The target is an endonuclease from Methanospirillum, or possibly one domain of it, and the binder is a 74-residue minibinder. All structures and outcomes here are computed, not measured, and the predicted binding effects may be mistaken.

Target sequence: MRSTNSNYWTRRTAEYSARDYLVDHGYTVIRVAESHTHEPVGINLIAWKKDGNVLFICARSIRRGSIKTDIEALSKLVQSSRYPGSVEYWVRYKAGWRRYLVDAGGAIPLPVLL
Starting design: SEEEEELLKIAQAVVAIHAEGYKDVTVESLTLEEKIKETENSGVYIMRTSKGDRYLLIIKDGEASVIVLEKVNQ

Predicted structure:
């Protein structure tokens, strides 16, 4: 019954929700234009505070069995791209966010938000 | 020297933008819009073309890459 657009709207909702949370907490946030590289996961938000660390965020809605696979893909991206800041994976749940700090070796859970 | 470093960043951005397939961008058409963060050998910058396209320039340990932020189609 889901339309062909359901993944698009779900992904866009997660991006907007994360952006709104970050703006409400003092970050300047830019959304990243959609890529044509066919990567299943990538950075879609960049956030920073004045004189603070830069956050490179992949924000997504929860999907069945996706967290480990997404972390593995993000770790490979971090290994190849060498971002000058922190790379985070934010997973939208009904009641809040599960977050991870991602590096080339894997991911460390961060405190749950909301 | 500061002018020279800004020109270097613009040149690095153009090379990285060309590598992504956007070869109509030139040094003359690209400007540094904002320095988000800058350290000794690293930085994150917003670059803008005369057409209004925006790119994030990432410099890390002398290597430059870009992320497309906004493309304006006419």
């Amino acid at each position: 019954m889901r339309s062909t657009n359901s993944n698009y709207w779900t992904r866009r909702t997660a991006e907007y929700s994360a952006r709104d949370y970050l703006v409400d907490h003092g970050y300047t946030v830019i959304r990243v234009a959609e890529s044509h590289t066919h990567e299943p996961v990538g950075i879609n938000l960049i956030a920073w505070k004045k004189d603070g660390n830069v956050l490179f965020i992949c924000a997504r809605s929860i999907r069945r069995g996706s967290i480990k696979t997404d972390i593995e893909a993000l770790s490979k991206l971090v290994q190849s791209s060498r971002y000058p800041g922190s790379v985070e994976y934010w997973v939208r749940y009904k009641a809040g966010w599960r977050r991870y700090l991602v590096d080339a070796g894997g991911a460390i859970p961060l405190p749950v938000l909301l | 020297s500061e002018e020279e470093e800004e020109l270097l960043k613009i040149a690095q951005a153009v090379v990285a933008i060309h590598a992504e397939g956007y070869k109509d961008v030139t040094v003359e058409s690209l400007t540094l819009e904002e320095k988000i963060k800058e350290t000794e050998n690293s930085g994150v910058y917003i670059m803008r073309t005369s057409k209004g396209d925006r790119y994030l320039l990432i410099i890390k340990d002398g290597e430059a890459s870009v992320i497309v932020l906004e493309k304006v189609n006419q």

The starting design lays a four-stranded face against the target. Across the middle, the binder's I36 rests on the target's W48, its I46 and L69 on I30, its L56 on I46, and its I67 and L69 on V32. At one edge, the binder's V44, I58 and K60 gather around P84, with I58 also touching Y83 and K60 touching R82. The binder's D61 forms a salt bridge with R82, while K37 packs on V54 and hydrogen-bonds to the backbone of G52. V68 adds a backbone-to-backbone hydrogen bond with A33. The site is thus mostly greasy, with a positive charge at one side. Each round below tests one replacement on the working design, the best found so far.

What happens when E70, on strand 4 at the fringe of the target's A33, is shortened to aspartate, E70D? The replacement far outperforms the starting design in silico and becomes the working design. Before and after, residue 70 only grazes A33, and the negative charge stays. Elsewhere, V68 loses its backbone bond with A33 and L69 its contact with V32, so the contacts don't explain the gain.

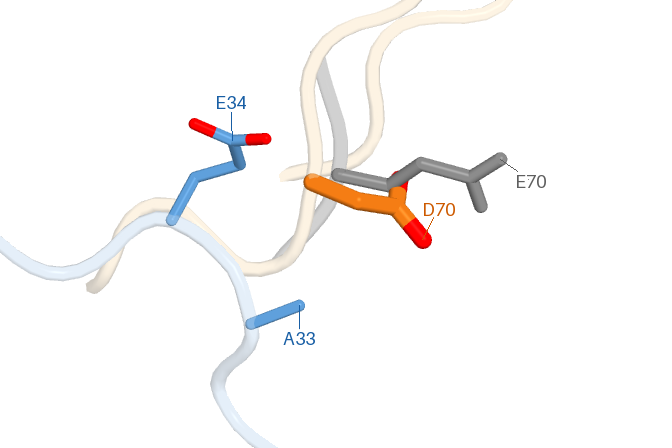
Close-up of E70D, with the old side chain in gray, the new one in orange and the target's A33 and E34 in blue. The close-ups each come from a single predicted structure, whose polar contacts are dashed; the discussion ignores those that don't recur across predictions.

Can helix 1 take a greasy residue in place of a charged one, E20I? In silico, this far underperforms the working design, which stays as it is. E20 has no steady contact with the target, yet with isoleucine there the model can no longer place the binder with confidence. No lost contact accounts for that.

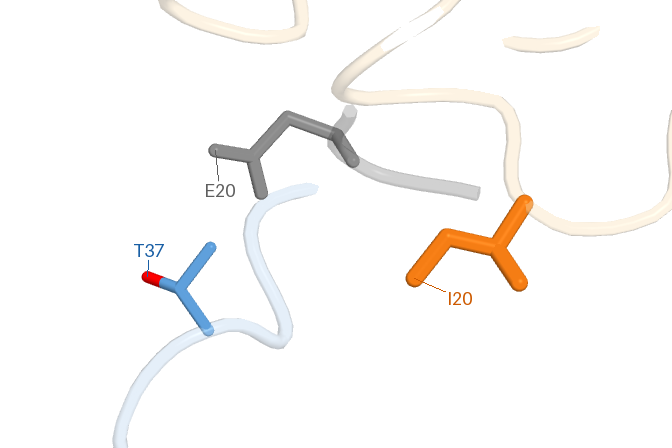
Close-up of E20I, the variant laid onto the earlier design's pose, with the target's T37.

How does a negative charge fare at the center of strand 4, where L69 sits on the target's I30, in L69E? It underperforms in silico, and the working design is kept. E69 still touches I30, but the backbone bond to A33 passes from residue 69 to V68 and the whole pose shifts. K37 loses its bond to G52 and I58 its contact with Y83, although I46 gains W48 and I67 gains the target's I46. A likely reason is that a charged side chain is a poor partner for greasy I30.

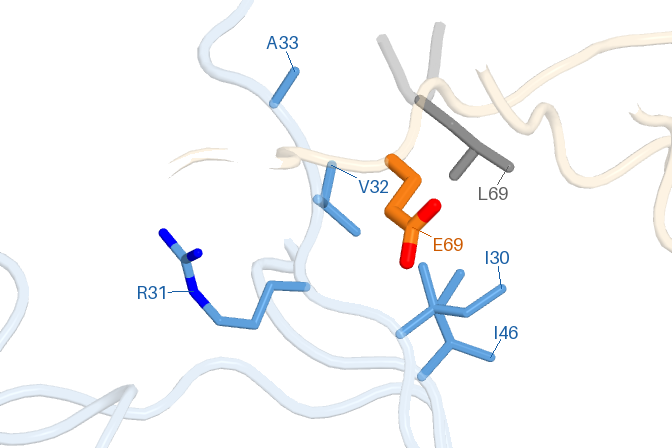
Close-up of L69E, with the target's I30, R31, V32, A33 and I46.

On strand 1, is K37 better as an uncharged side chain of similar length, K37M? Yes: it outperforms the previous best in silico and becomes the working design. The lysine packs on the target's V54 and hydrogen-bonds to the backbone of G52. Methionine gives up that bond, keeps V54 and adds P84, while K60 picks up Y83. Probably a nonpolar chain simply suits V54 and P84 better.

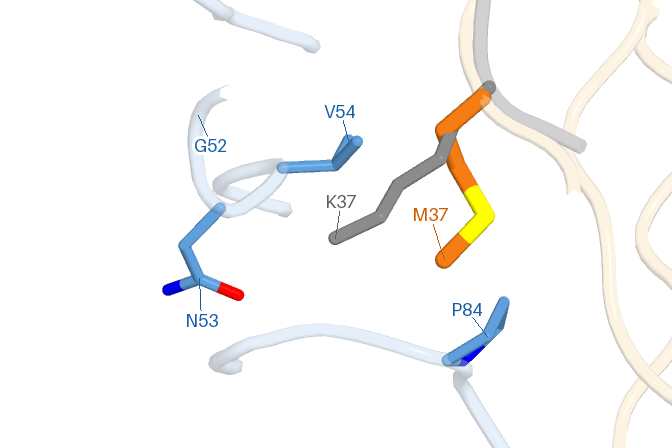
Close-up of K37M, with the target's G52, N53, V54 and P84.

Would a large aromatic ring serve at position 69, in L69Y? This one far underperforms in silico, so the working design stands. Y69 still packs on the target's I30, but its backbone bond to A33 is gone, taken up by V68. L56 gains I30 just as the binder's I46 loses it. The ring may be too bulky for leucine's place.

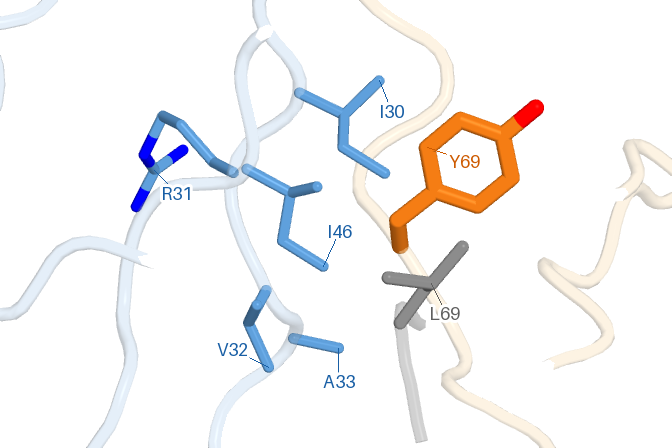
Close-up of L69Y, with the target's I30, R31, V32, A33 and I46.

If M37 works through greasiness, does the branched, shorter isoleucine do as well, M37I? The answer in silico is that it far underperforms, and M37 remains. Methionine's contacts with the target's V54 and P84 can't be compared with isoleucine's, because the model finds no dependable placement for the variant. Greasiness alone, it seems, is not enough here; length and flexibility may matter too.

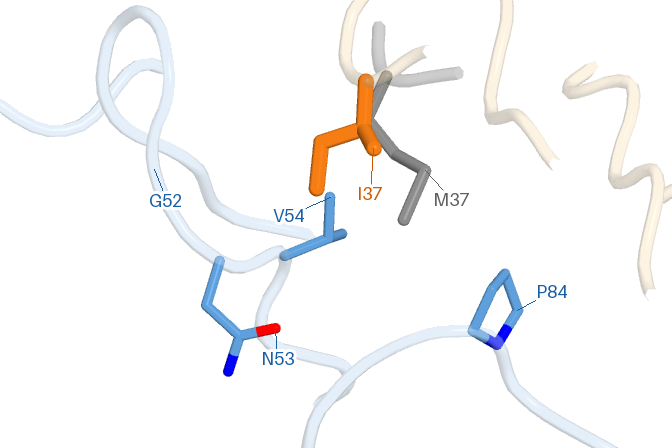
Close-up of M37I, with the target's G52, N53, V54 and P84.

Does V44, the small strand 2 residue resting on the target's P84, gain from becoming a broad aromatic, V44F? Far from matching the working design, it far underperforms in silico and is not carried forward. Rings often pair well with proline, but here the binder's predicted placement becomes unreliable. Phenylalanine's size is the probable obstacle.

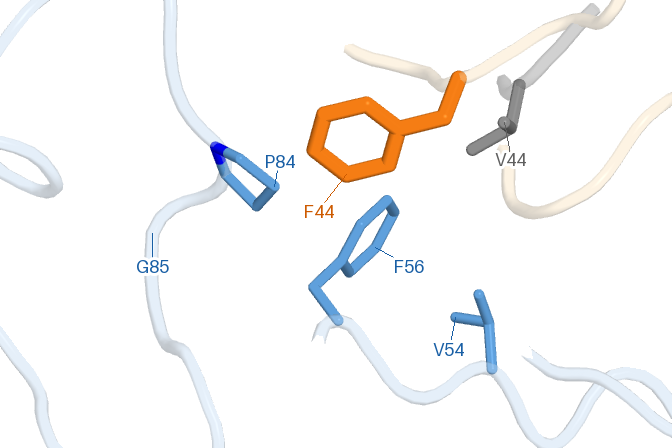
Close-up of V44F, with the target's V54, F56, P84 and G85.

What does a more flexible side chain do at I59, on strand 3 at the margin of the target's P84, in I59M? It performs about level with the working design in silico, which therefore stays unchanged. Both side chains make only passing contact with P84. K60 loses its touch on Y83, with little apparent cost.

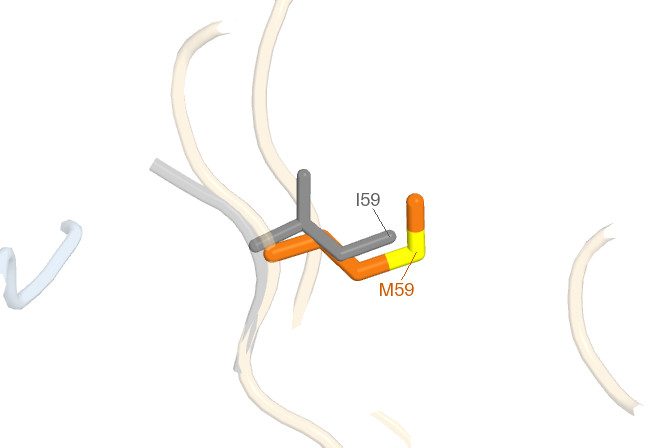
Close-up of I59M, with no target residue near enough to be drawn.

Can M37 give way to a small, partly polar residue, M37T? Again the replacement far underperforms in silico, leaving the working design in place. Where methionine covers the target's V54 and P84, threonine yields no trustworthy pose. It is shorter and more polar, so it probably offers those two residues too little greasy surface.

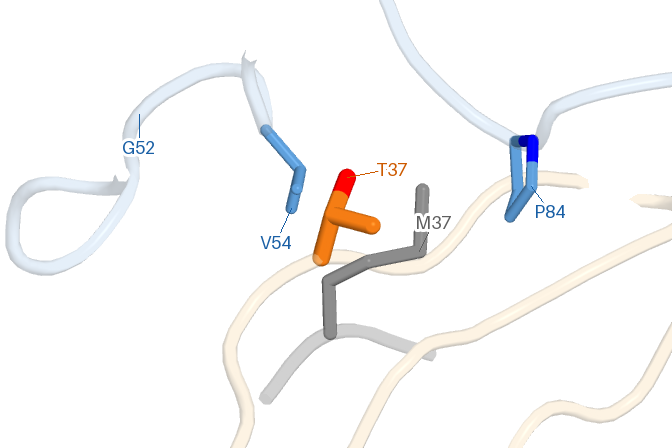
Close-up of M37T, with the target's G52, V54 and P84.

What if the charge is reversed at R54, a strand 3 residue that only skims the target's I30, in R54E? The two designs come out about even in silico, and the working design is retained. E54 has no steady contact with the target. Around it, the backbone bond to A33 moves from L69 to V68, D70 gains one with R31, and K60 loses Y83. With so little contact at stake, the charge at 54 probably matters little.

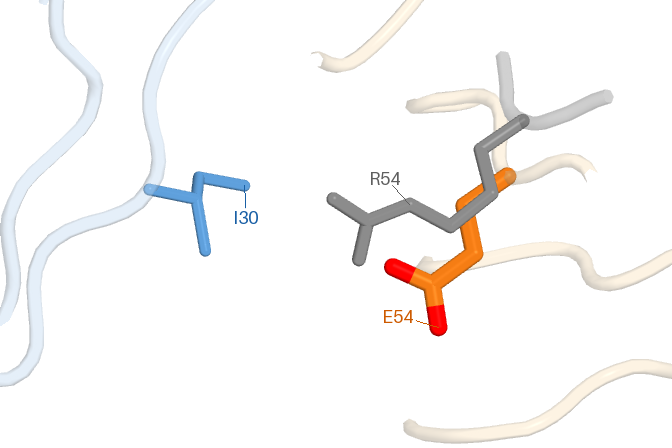
Close-up of R54E, with the target's I30.

Since methionine serves at 37, does it also serve at 69, in L69M? Here it far underperforms in silico, and leucine is kept. M69 still packs on the target's I30 but loses the backbone bond with A33. Farther off, I58 loses F56 and D61 loses its salt bridge with R82. Leucine and methionine are both greasy and similar in size, so the contacts show what is lost but not why.

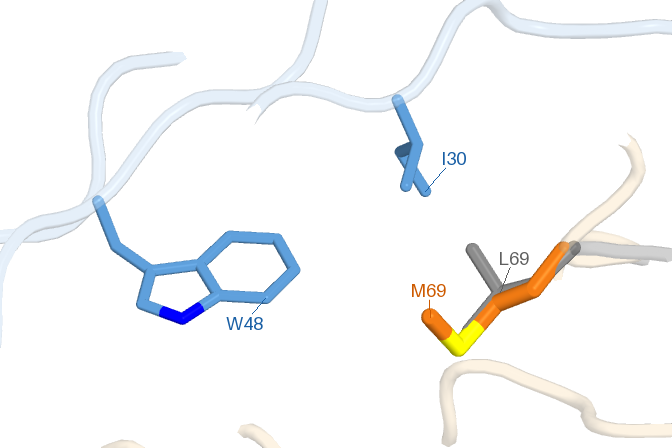
Close-up of L69M, the old binder laid onto the new pose, with the target's I30 and W48.

And a smaller greasy residue at the same place, L69V? That too far underperforms the working design in silico, so nothing changes. Valine keeps the backbone bond with the target's A33 but no longer packs on I30, and I58 loses F56 while K60 loses Y83. The shorter side chain probably can't fill leucine's role against I30.

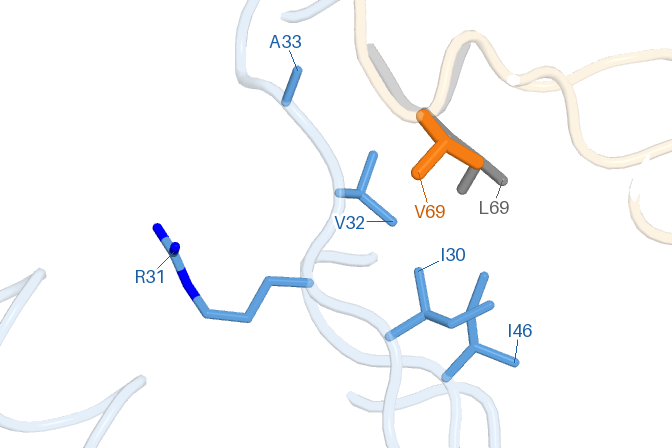
Close-up of L69V, with the target's I30, R31, V32, A33 and I46.

Can an aromatic ring cover the target's V54 and P84 from position 37, in M37F? In silico it far underperforms, and M37 stays. Phenylalanine is as greasy as the site would seem to want, yet the model can't settle on a pose. A rigid ring may fit less easily than methionine's slim, flexible chain.

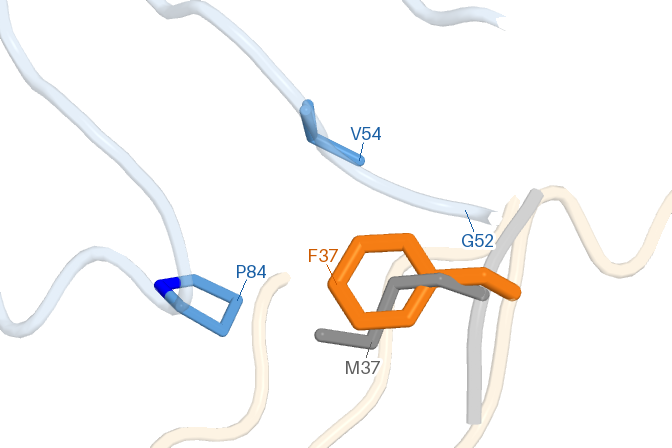
Close-up of M37F, with the target's G52, V54 and P84.

K60, on strand 3, packs on the target's R82, Y83 and P84 even though its positive charge lies near that of R82. Does easing the clash with histidine help, K60H? The replacement underperforms in silico, and the lysine is kept. H60 holds on to R82 but loses Y83 and P84, while S42 gains P84. Lysine's longer reach probably outweighs the awkward charge.

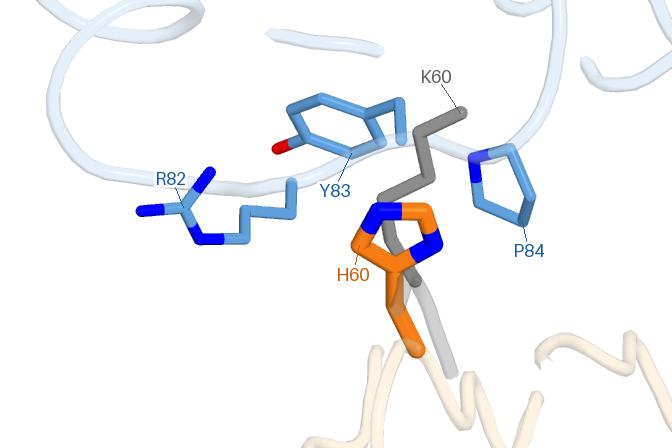
Close-up of K60H, with the target's R82, Y83 and P84.

How does I58, which packs on the target's F56, Y83 and P84 from strand 3, compare with a flexible methionine, I58M? The methionine outperforms it in silico and joins the working design. M58 touches the same three residues, and K60 even loses Y83, so the listed contacts don't explain the improvement.

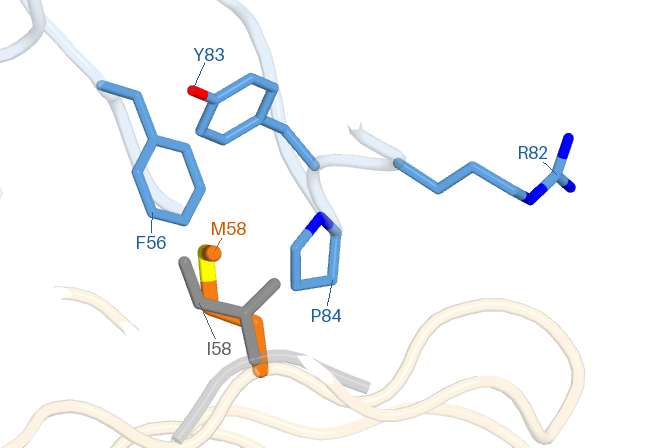
Close-up of I58M, with the target's F56, R82, Y83 and P84.

Does extra bulk at V66, a strand 4 residue with no steady contact with the target, change anything, V66I? Barely: it is roughly equal to the working design in silico, which stays as it is. I66 makes no steady contact either, and the one listed change is that V68 loses the target's E34.

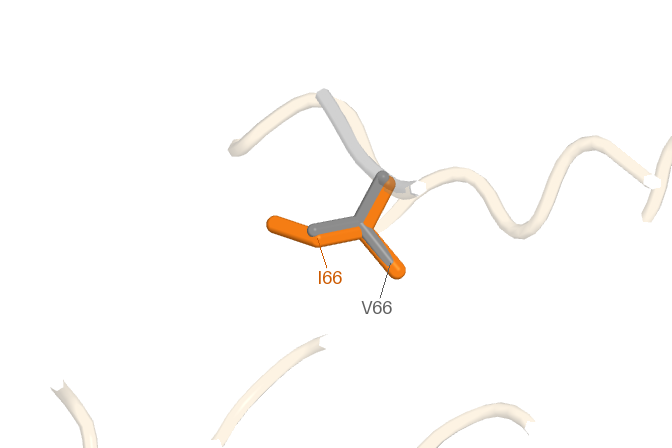
Close-up of V66I, with no target residue near enough to be drawn.

The overall best is therefore the working design carrying E70D, K37M and I58M, which far outperforms the starting design in silico.

Final design: SEEEEELLKIAQAVVAIHAEGYKDVTVESLTLEEKIMETENSGVYIMRTSKGDRYLLMIKDGEASVIVLDKVNQ

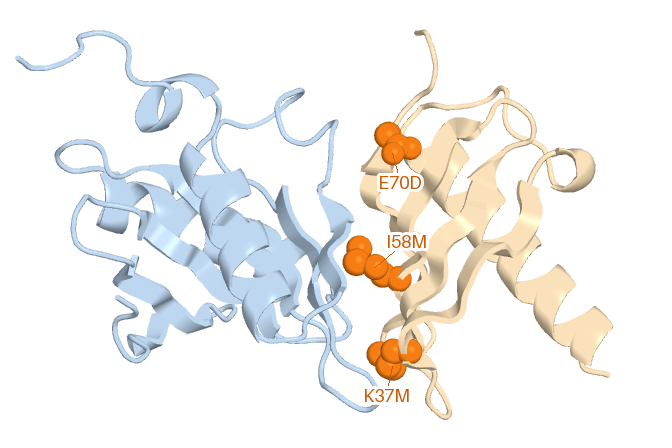
The whole final complex, target in pale blue and binder in pale orange, with the side chains that differ from the start as orange spheres.

What, then, does this target want from a binder? The predictions favor a greasy center with well-chosen shapes. Position 69 wants leucine on the target's I30: glutamate, tyrosine, methionine and valine all fare worse, so neither greasiness nor contact with I30 is enough. Position 37 wants a long, unbranched, nonpolar chain over V54 and P84; methionine improves on lysine, while isoleucine, threonine and phenylalanine all cost the model its confident pose. Position 44 favors small valine over phenylalanine beside P84, and position 58 favors methionine over isoleucine near F56, Y83 and P84.

Around R82, a long lysine at 60 does better than histidine, and D61 and E63 supply matching negative charge in the final model, though neither was varied. Nor were I36 on W48, I46 on I30, L56 on I46, or I67 on V32, so their value is inferred from contacts alone. Positions 54, 59 and 66 tolerate the single replacement tried at each. Aspartate at 70 and glutamate at 20 are favored for reasons the contacts don't reveal, a reminder that residues with little or no contact can still matter. The things to avoid are bulky rings at 37, 44 and 69, and the assumption that one greasy residue can stand in for another.